# Nanobody mutations against a PqqD family protein

Target, a PqqD family protein from unclassified Nitrospirota: MNTSDTSENSILEKVFIKDPDIVTRKIAGELFIVPIKGKLADMQQIYTLDPVAEYIWQELGSGKNLSNIRNSIIEKFEVTEETADSDLREFISELLNAGLIRE

Starting nanobody: QVQLVESGGGLVQAGGSLRLSCTASGYSGDFVVMAWYRQAPGKERELVAAIIVVDIIQYADSVKGRFTISRDNTKNTVSLQMDSLKPEDTAVYYCNAAILRGSMPPPENFWGQGTQVTVSS

Computed backbone of the complex, before any changes:
Amino acid sequence: MNTSDTSENSILEKVFIKDPDIVTRKIAGELFIVPIKGKLADMQQIYTLDPVAEYIWQELGSGKNLSNIRNSIIEKFEVTEETADSDLREFISELLNAGLIRE
Amino acid sequence: QVQLVESGGGLVQAGGSLRLSCTASGYSGDFVVMAWYRQAPGKERELVAAIIVVDIIQYADSVKGRFTISRDNTKNTVSLQMDSLKPEDTAVYYCNAAILRGSMPPPENFWGQGTQVTVSS
């Protein structure tokens, strides 16, 4: 199949890095992300991640591209490729918009 | 509904100590922030100390080394131990708690009615 939409598929080849100025903590099975501005936590920008999002977050620091992360999601959570692809792309978009990751 | 009940304010001489306490109720999940703010006459409300997500603690510079915030998770209680009190610590102290109802910011904030702390010279 010849695909003509290289922008959507090219994101899968990208490697993202996490903002080094964040702290994470876990409460009752939920992972919380707390951005740091200088030496102070940004109490207005606290996020929580469900288990799949937490797994993606941990994989983002490993040097894998998104295609490899997607494959890891499929294997780990026994979900379809379509579901893993959709959830991954949505989550990455949210993290980019929040400034929590960059290329 | 979330309710915050504060106690422990009063009048104390400079160099003395007070301990404020605040108990939060009306929410079955975890509070992502529990904090103390204060407001002196003619000034804006300012952060004094906060506990953020279990164990991230921050203090205003003016109280570092003198005040200690602590949390008893079994009772949803946050306390502020105030030692070496100075007249400039005179203010109404407000308990603050915040919850994150969804996965995205900002958290929803709740406030106590405040308790007066007066430090005489």
């Amino acid at each position: 199949m010849n695909t003509s939409d290289t922008s959507e598929n090219s994101i899968l080849e990208k490697v993202f890095i996490k903002d080094p100025d964040i702290v994470t903590r876990k409460i009752a099975g939920e992972l919380f992300i707390v951005p740091i501005k200088g030496k102070l936590a940004d109490m207005q920008q606290i996020y929580t991640l469900d288990p799949v999002a937490e797994y993606i977050w941990q994989e983002l620091g490993s040097g894998k591209n998104l295609s490899n992360i997607r494959n890891s999601i499929i294997e780990k959570f026994e979900v379809t490729e379509e579901t893993a692809d959709s959830d991954l792309r949505e989550f990455i978009s949210e993290l980019l918009n929040a400034g929590l990751i960059r290329e | 509904q979330v309710q915050l009940v504060e106690s422990g304010g009063g009048l104390v001489q400079a160099g003395g100590s007070l301990r404020l306490s605040c108990t939060a109720s009306g929410y079955s999940g975890d509070f992502v922030v529990m904090a103390w703010y204060r407001q002196a006459p003619g000034k804006e409300r300012e952060l004094v100390a906060a506990i953020i997500v279990v164990d991230i603690i921050q203090y205003a510079d003016s109280v570092k080394g003198r005040f200690t915030i602590s949390r008893d998770n079994t009772k949803n209680t946050v306390s502020l131990q105030m030692d070496s009190l100075k007249p400039e610590d005179t203010a109404v102290y407000y308990c603050n708690a915040a919850i994150l109802r969804g996965s995205m910011p900002p958290p929803e904030n709740f406030w106590g009615q405040g308790t007066q702390v007066t430090v005489s010279s």

Residues are numbered sequentially along each chain, without an antibody numbering scheme. All structures and binding outcomes here are predictions, with no measured affinities behind them.

The site spans target strands and loops. The binder's CDR2 covers target Val23, Arg25, Ile27, Phe32 and Val34, and reaches the loop carrying Leu40, Ala41 and Met43. CDR3 runs along target Gln44 to Thr48.

## Trial 1: Asp55 to Gly, Ser103 to Thr, Pro106 to Ala

Predicted binding is weaker than for the starting design. Gly55 cannot keep the CDR2 salt bridge to target Arg25, a plausible cost. However, the variant has no reliable pose, and the three effects cannot be separated.

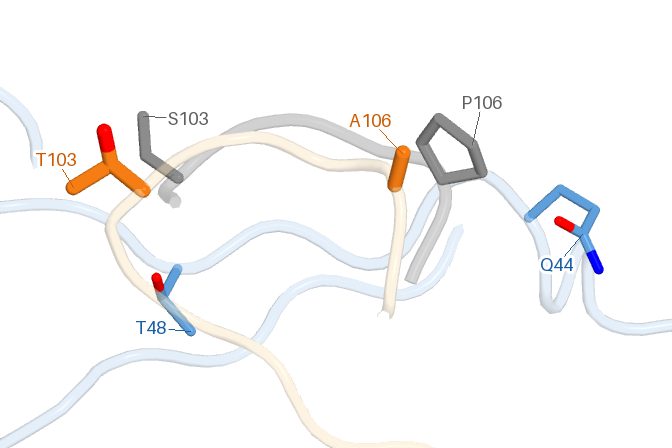
Ser103 to Thr and Pro106 to Ala near target Gln44 and Thr48, with old side chains gray, new ones orange and target residues blue. In every panel, a dashed line is a polar contact in that particular model; the text goes by what most predictions agree on, which may be fewer bonds.

## Trial 2: Ile52 to Asn, Val54 to Ile, Pro106 to Glu

This set is predicted to be very harmful. Binder Ile52 lies against target Val34 and Met43, greasy neighbors that may suit polar Asn poorly. The variant's placement is too uncertain to check this.

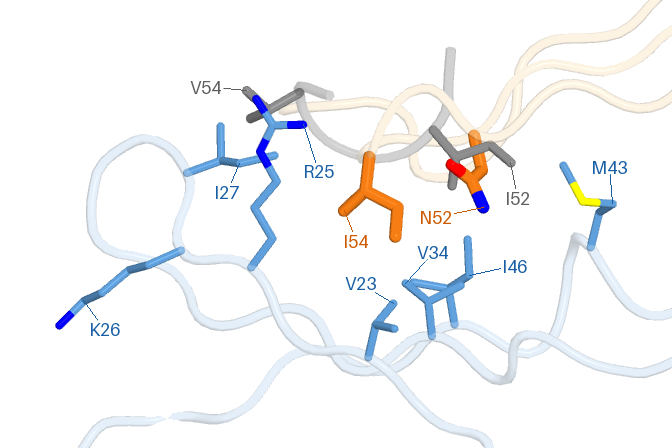
Ile52 to Asn and Val54 to Ile, with target Ile27, Val34 and Met43.

## Trial 3: Asp55 to Ser, Leu100 to Trp, Pro106 to Ala

Predicted binding is much weaker. Ser55 lacks the charge to pair with target Arg25, and Trp may crowd the space binder Leu100 fills against target Ile46, Tyr47 and Thr48. Without a dependable pose, both explanations are tentative.

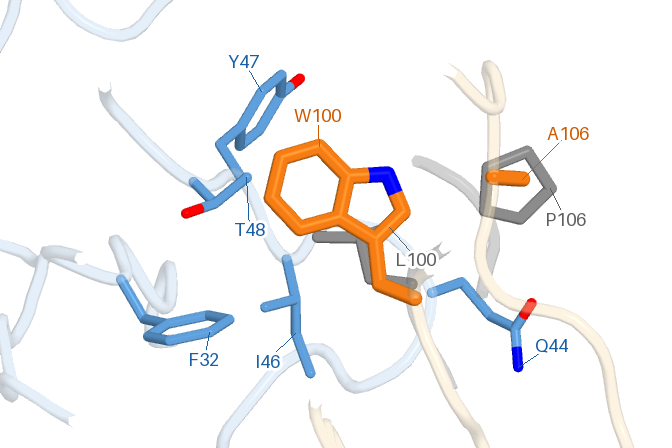
Leu100 to Trp and Pro106 to Ala, overlaid on the earlier pose beside target Gln44 and Ile46 to Thr48.

## Trial 4: Leu100 to Phe

The mutation is predicted to be harmful. The ring keeps target Ile46 and Thr48 and reaches Phe32, but loses Tyr47. Binder Ser103 also loses its backbone hydrogen bond to target Thr48, suggesting that extra bulk unsettles CDR3.

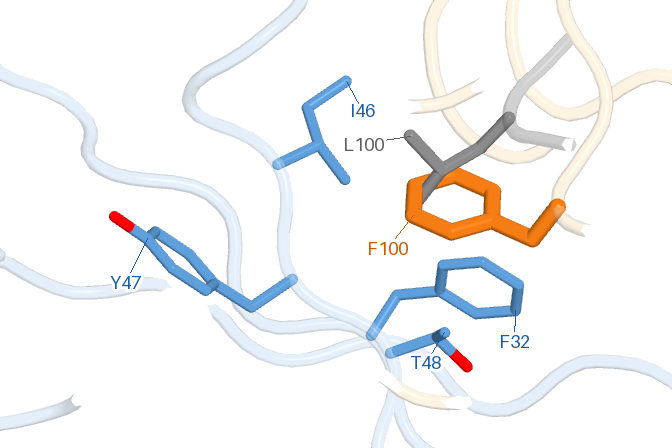
Leu100 to Phe among target Phe32, Ile46, Tyr47 and Thr48.

## Trial 5: Ile56 to Met

This swap is predicted to be harmless, with no clear gain. Met keeps the hydrophobic contacts with target Val23 and Val34 while giving up Arg25, which apparently matters little here. Ile56 stays.

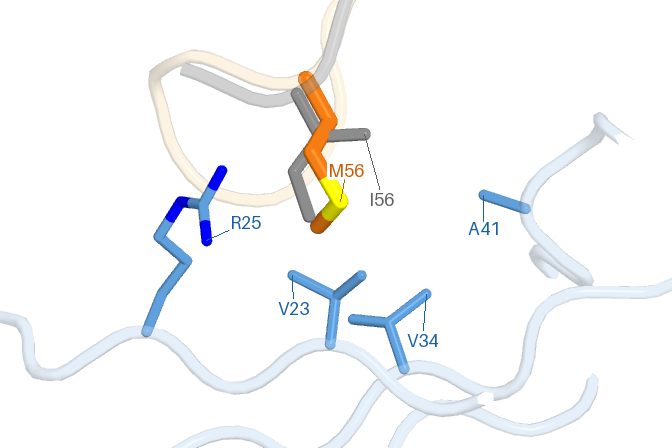
Ile56 to Met beside target Val23, Arg25 and Val34.

## Trial 6: Val53 to Ala

With Ala, predicted binding is weaker. Binder Val53 touches target Arg25, Ile27 and Phe32, whereas Ala reaches only Arg25. The shorter side chain probably leaves this hydrophobic patch underfilled.

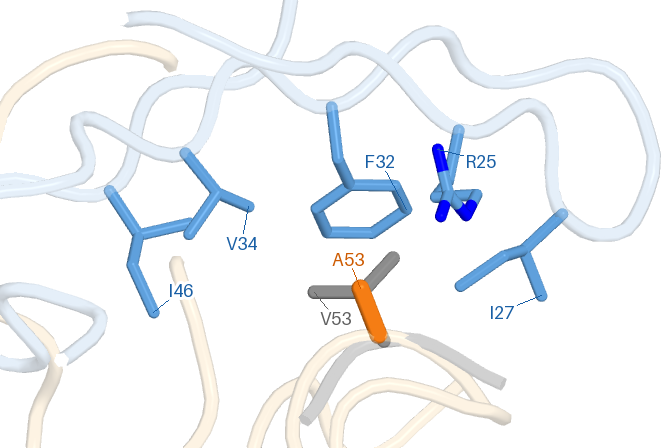
Val53 to Ala facing target Arg25, Ile27 and Phe32.

## Trial 7: Val33 to Tyr, Val54 to Ser, Pro107 to Asp

Together these are predicted to be very harmful. The original residues rest on target Met43, Ile27 and Gln44, respectively. Tyr33 in CDR1 might be too large beside Met43, but no trustworthy pose emerges to show it.

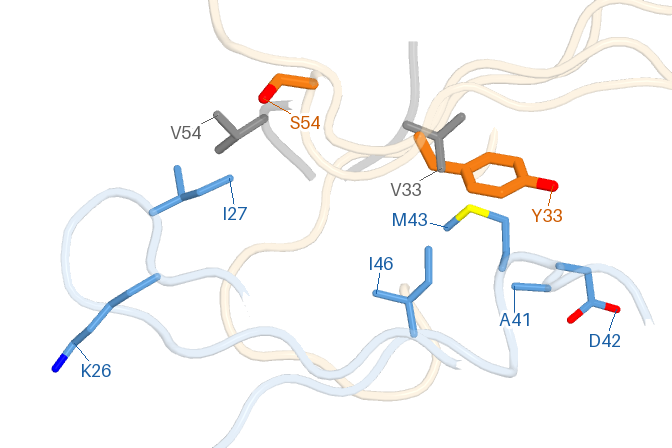
Val33 to Tyr and Val54 to Ser near target Ile27 and Met43.

## Trial 8: Ser103 to Tyr, Met104 to Phe, Asn109 to His

Predicted binding is stronger, and this becomes the best design so far. Binder Met104 touched only target Tyr47. Phe104 adds Leu49, Leu100 and the helix residues Phe91, Glu94 and Leu95, a largely hydrophobic target surface well suited to an aromatic ring. It also takes over the backbone hydrogen bond to target Thr48 from binder position 103.

Tyr103 now lies against target Leu49 and Asp50. His109 touches target Met43 and hydrogen-bonds to its backbone, where Asn only grazed Gln44. Any of these CDR3 mutations could contribute, and all three are carried forward.

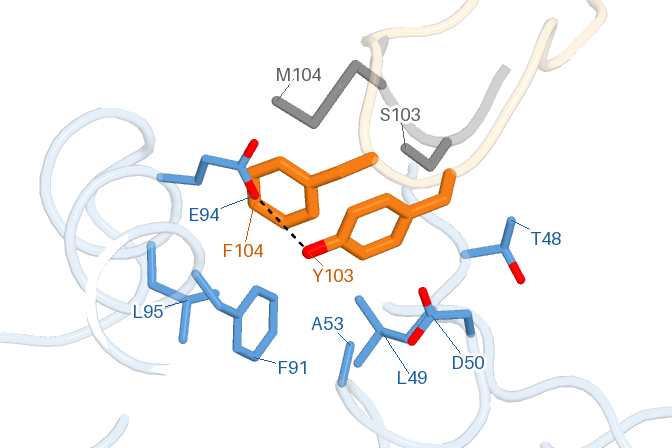
Met104 to Phe and Ser103 to Tyr, with target Thr48, Leu49, Asp50, Phe91, Glu94 and Leu95.

## Trial 9: Gln58 to Ala

Predicted binding is much weaker than for the trial 8 design. Binder Gln58 nestles against target Leu40 and Ala41 and hydrogen-bonds to the Ala41 backbone, while Ala merely brushes Leu40. The backbone bond from binder Phe104 to target Thr48 also disappears, so Gln58 may steady the wider interface.

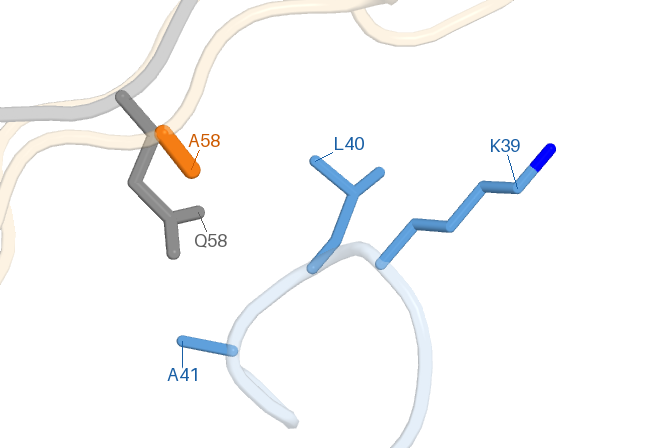
Gln58 to Ala beside target Lys39, Leu40 and Ala41.

## Trial 10: Val54 to Asp

Predicted binding is essentially unchanged. Asp gives up most of the contact with target Ile27, and binder Asp61 loses a salt bridge to target Lys39, while binder Val32 regains target Phe32. Position 54 seems tolerant, but Val is retained.

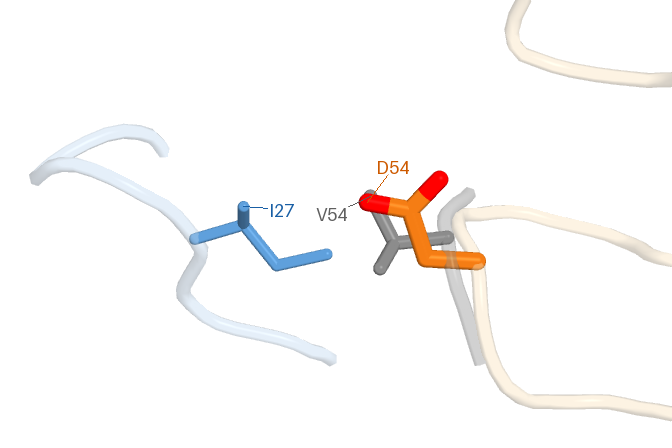
Val54 to Asp next to target Ile27.

## Trial 11: Asp55 to Glu, Phe104 to Ile, Pro107 to Gly

The combination is predicted to be very harmful and cannot be placed reliably on the target. Glu55 keeps its charge but is longer, Ile104 lacks the ring that reaches the target helix, and Gly107 may loosen CDR3 along target Gln44 to Ile46. Their separate costs are unknown.

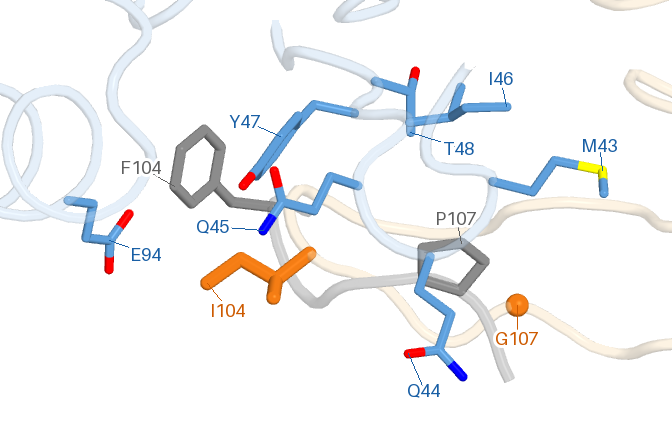
Phe104 to Ile and Pro107 to Gly, with target Met43 to Thr48 and Glu94.

## Trial 12: Pro105 to Glu

This mutation is predicted to be helpful and joins the best design so far. Both residues only skim target Ile46 and Tyr47, so direct contacts do not explain the gain. Elsewhere, binder Val32, Val53 and Ile56 pick up target Phe32, Arg25 and Val23, respectively, while binder Ala50 and Pro107 lose some contact. Removing proline may let the nanobody settle differently.

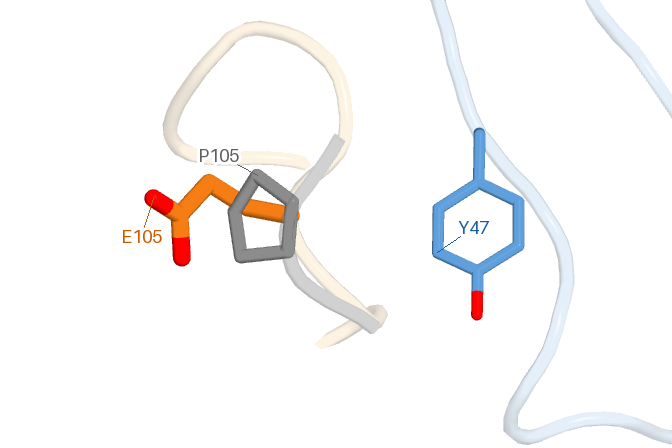
Pro105 to Glu near target Tyr47.

## Trial 13: Gln58 to Glu, Tyr103 to Arg, Pro107 to Lys

Against the trial 12 design, predicted binding is much weaker. Arg103 forms a salt bridge with target Glu94, Lys107 bonds to the target's Gln44 backbone, and Glu58 keeps the Ala41 bond. But the pose shifts: binder Val33 and framework Leu47 leave target Met43, and binder Asp30 approaches the like-charged target Glu30. The new polar contacts apparently cannot compensate.

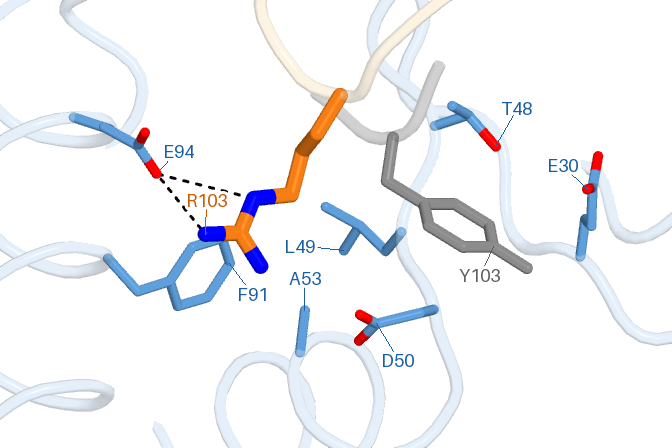
Tyr103 to Arg, with target Leu49, Asp50, Phe91 and Glu94.

## Trial 14: Gln58 to Glu, Glu105 to Ser, His109 to Asp

These mutations are predicted to be very harmful. Binder positions 58 and 109 lose their hydrogen bonds to the backbone of target Ala41 and Met43, while Ser105 stays peripheral. The lost bonds may contribute, although Glu58 kept its bond in the previous trial.

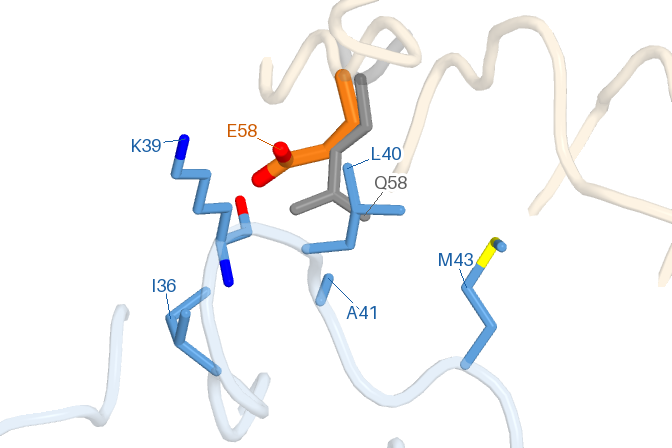
Gln58 to Glu beside target Leu40, Ala41 and Met43.

## Trial 15: Val32 to Ile, Asp55 to Lys, Phe104 to Val

Predicted binding is far weaker. Ile32 adds contact with target Ile46, but positively charged Lys55 loses the pairing with target Arg25. Val104 keeps the backbone bond yet no longer reaches target Tyr47, Leu49, Leu95 or Leu100. Either loss could be costly.

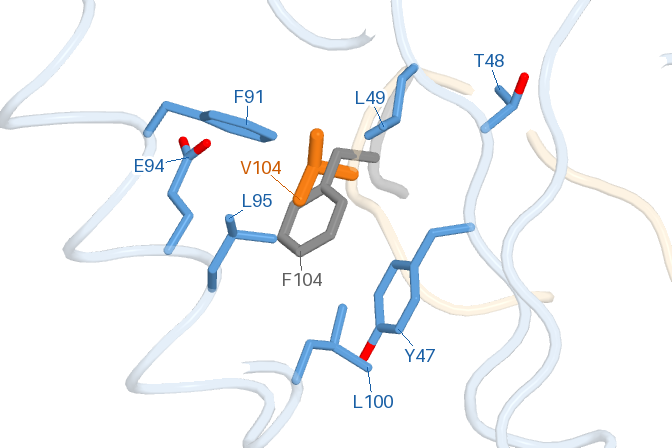
Phe104 to Val among target Tyr47, Leu49, Phe91, Leu95 and Leu100.

## Trial 16: Gln58 to Tyr

The substitution is predicted to be harmful. Tyr makes no lasting target contact, giving up both Leu40 and the Ala41 backbone bond. The rigid ring presumably cannot reproduce the fit of glutamine's flexible amide.

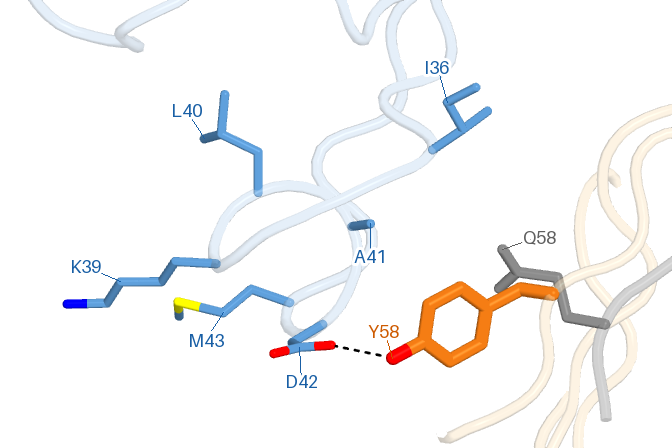
Gln58 to Tyr near target Leu40 and Ala41.

## The final design

The best design overall comes from trial 12 and carries Ser103 to Tyr, Met104 to Phe, Pro105 to Glu and Asn109 to His. Its interface is modelled with confidence, and predicted binding is much stronger than at the start.

Final sequence: QVQLVESGGGLVQAGGSLRLSCTASGYSGDFVVMAWYRQAPGKERELVAAIIVVDIIQYADSVKGRFTISRDNTKNTVSLQMDSLKPEDTAVYYCNAAILRGYFEPPEHFWGQGTQVTVSS

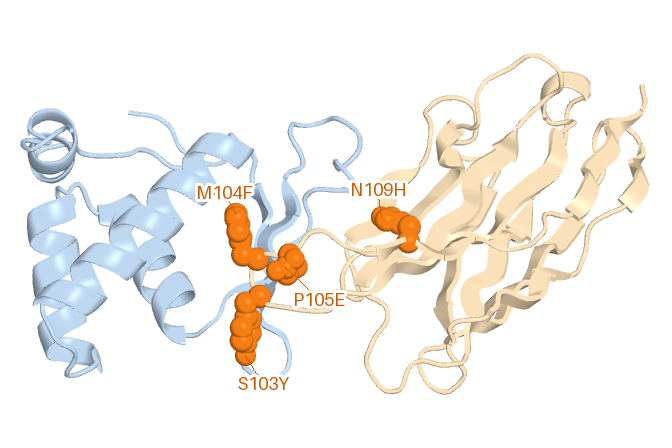
The final complex, with the target pale blue, the binder pale orange and mutated side chains as orange spheres.

## What this target wants

In CDR2, the predictions favor Gln58 bonding to the target's Ala41 backbone and Val53 filling the patch around target Phe32. They are also consistent with keeping hydrophobic Ile52 against target Val34 and Met43, and acidic Asp55 opposite target Arg25, though neither is mutated alone. Binder positions 54 and 56 tolerate Asp and Met, respectively.

In CDR3, they favor Leu at 100 and Glu over Pro at 105. Tyr103, Phe104 and His109 are favored as a group, providing aromatic packing from target Tyr47 across to the helix, along with hydrogen bonds to the backbone of target Thr48 and Met43.

The predictions argue against shrinking binder Val53, enlarging binder Leu100 or replacing Gln58 with Ala or Tyr. They also disfavor combinations that remove the Phe104 ring or add polar contacts while giving up packing around target Met43.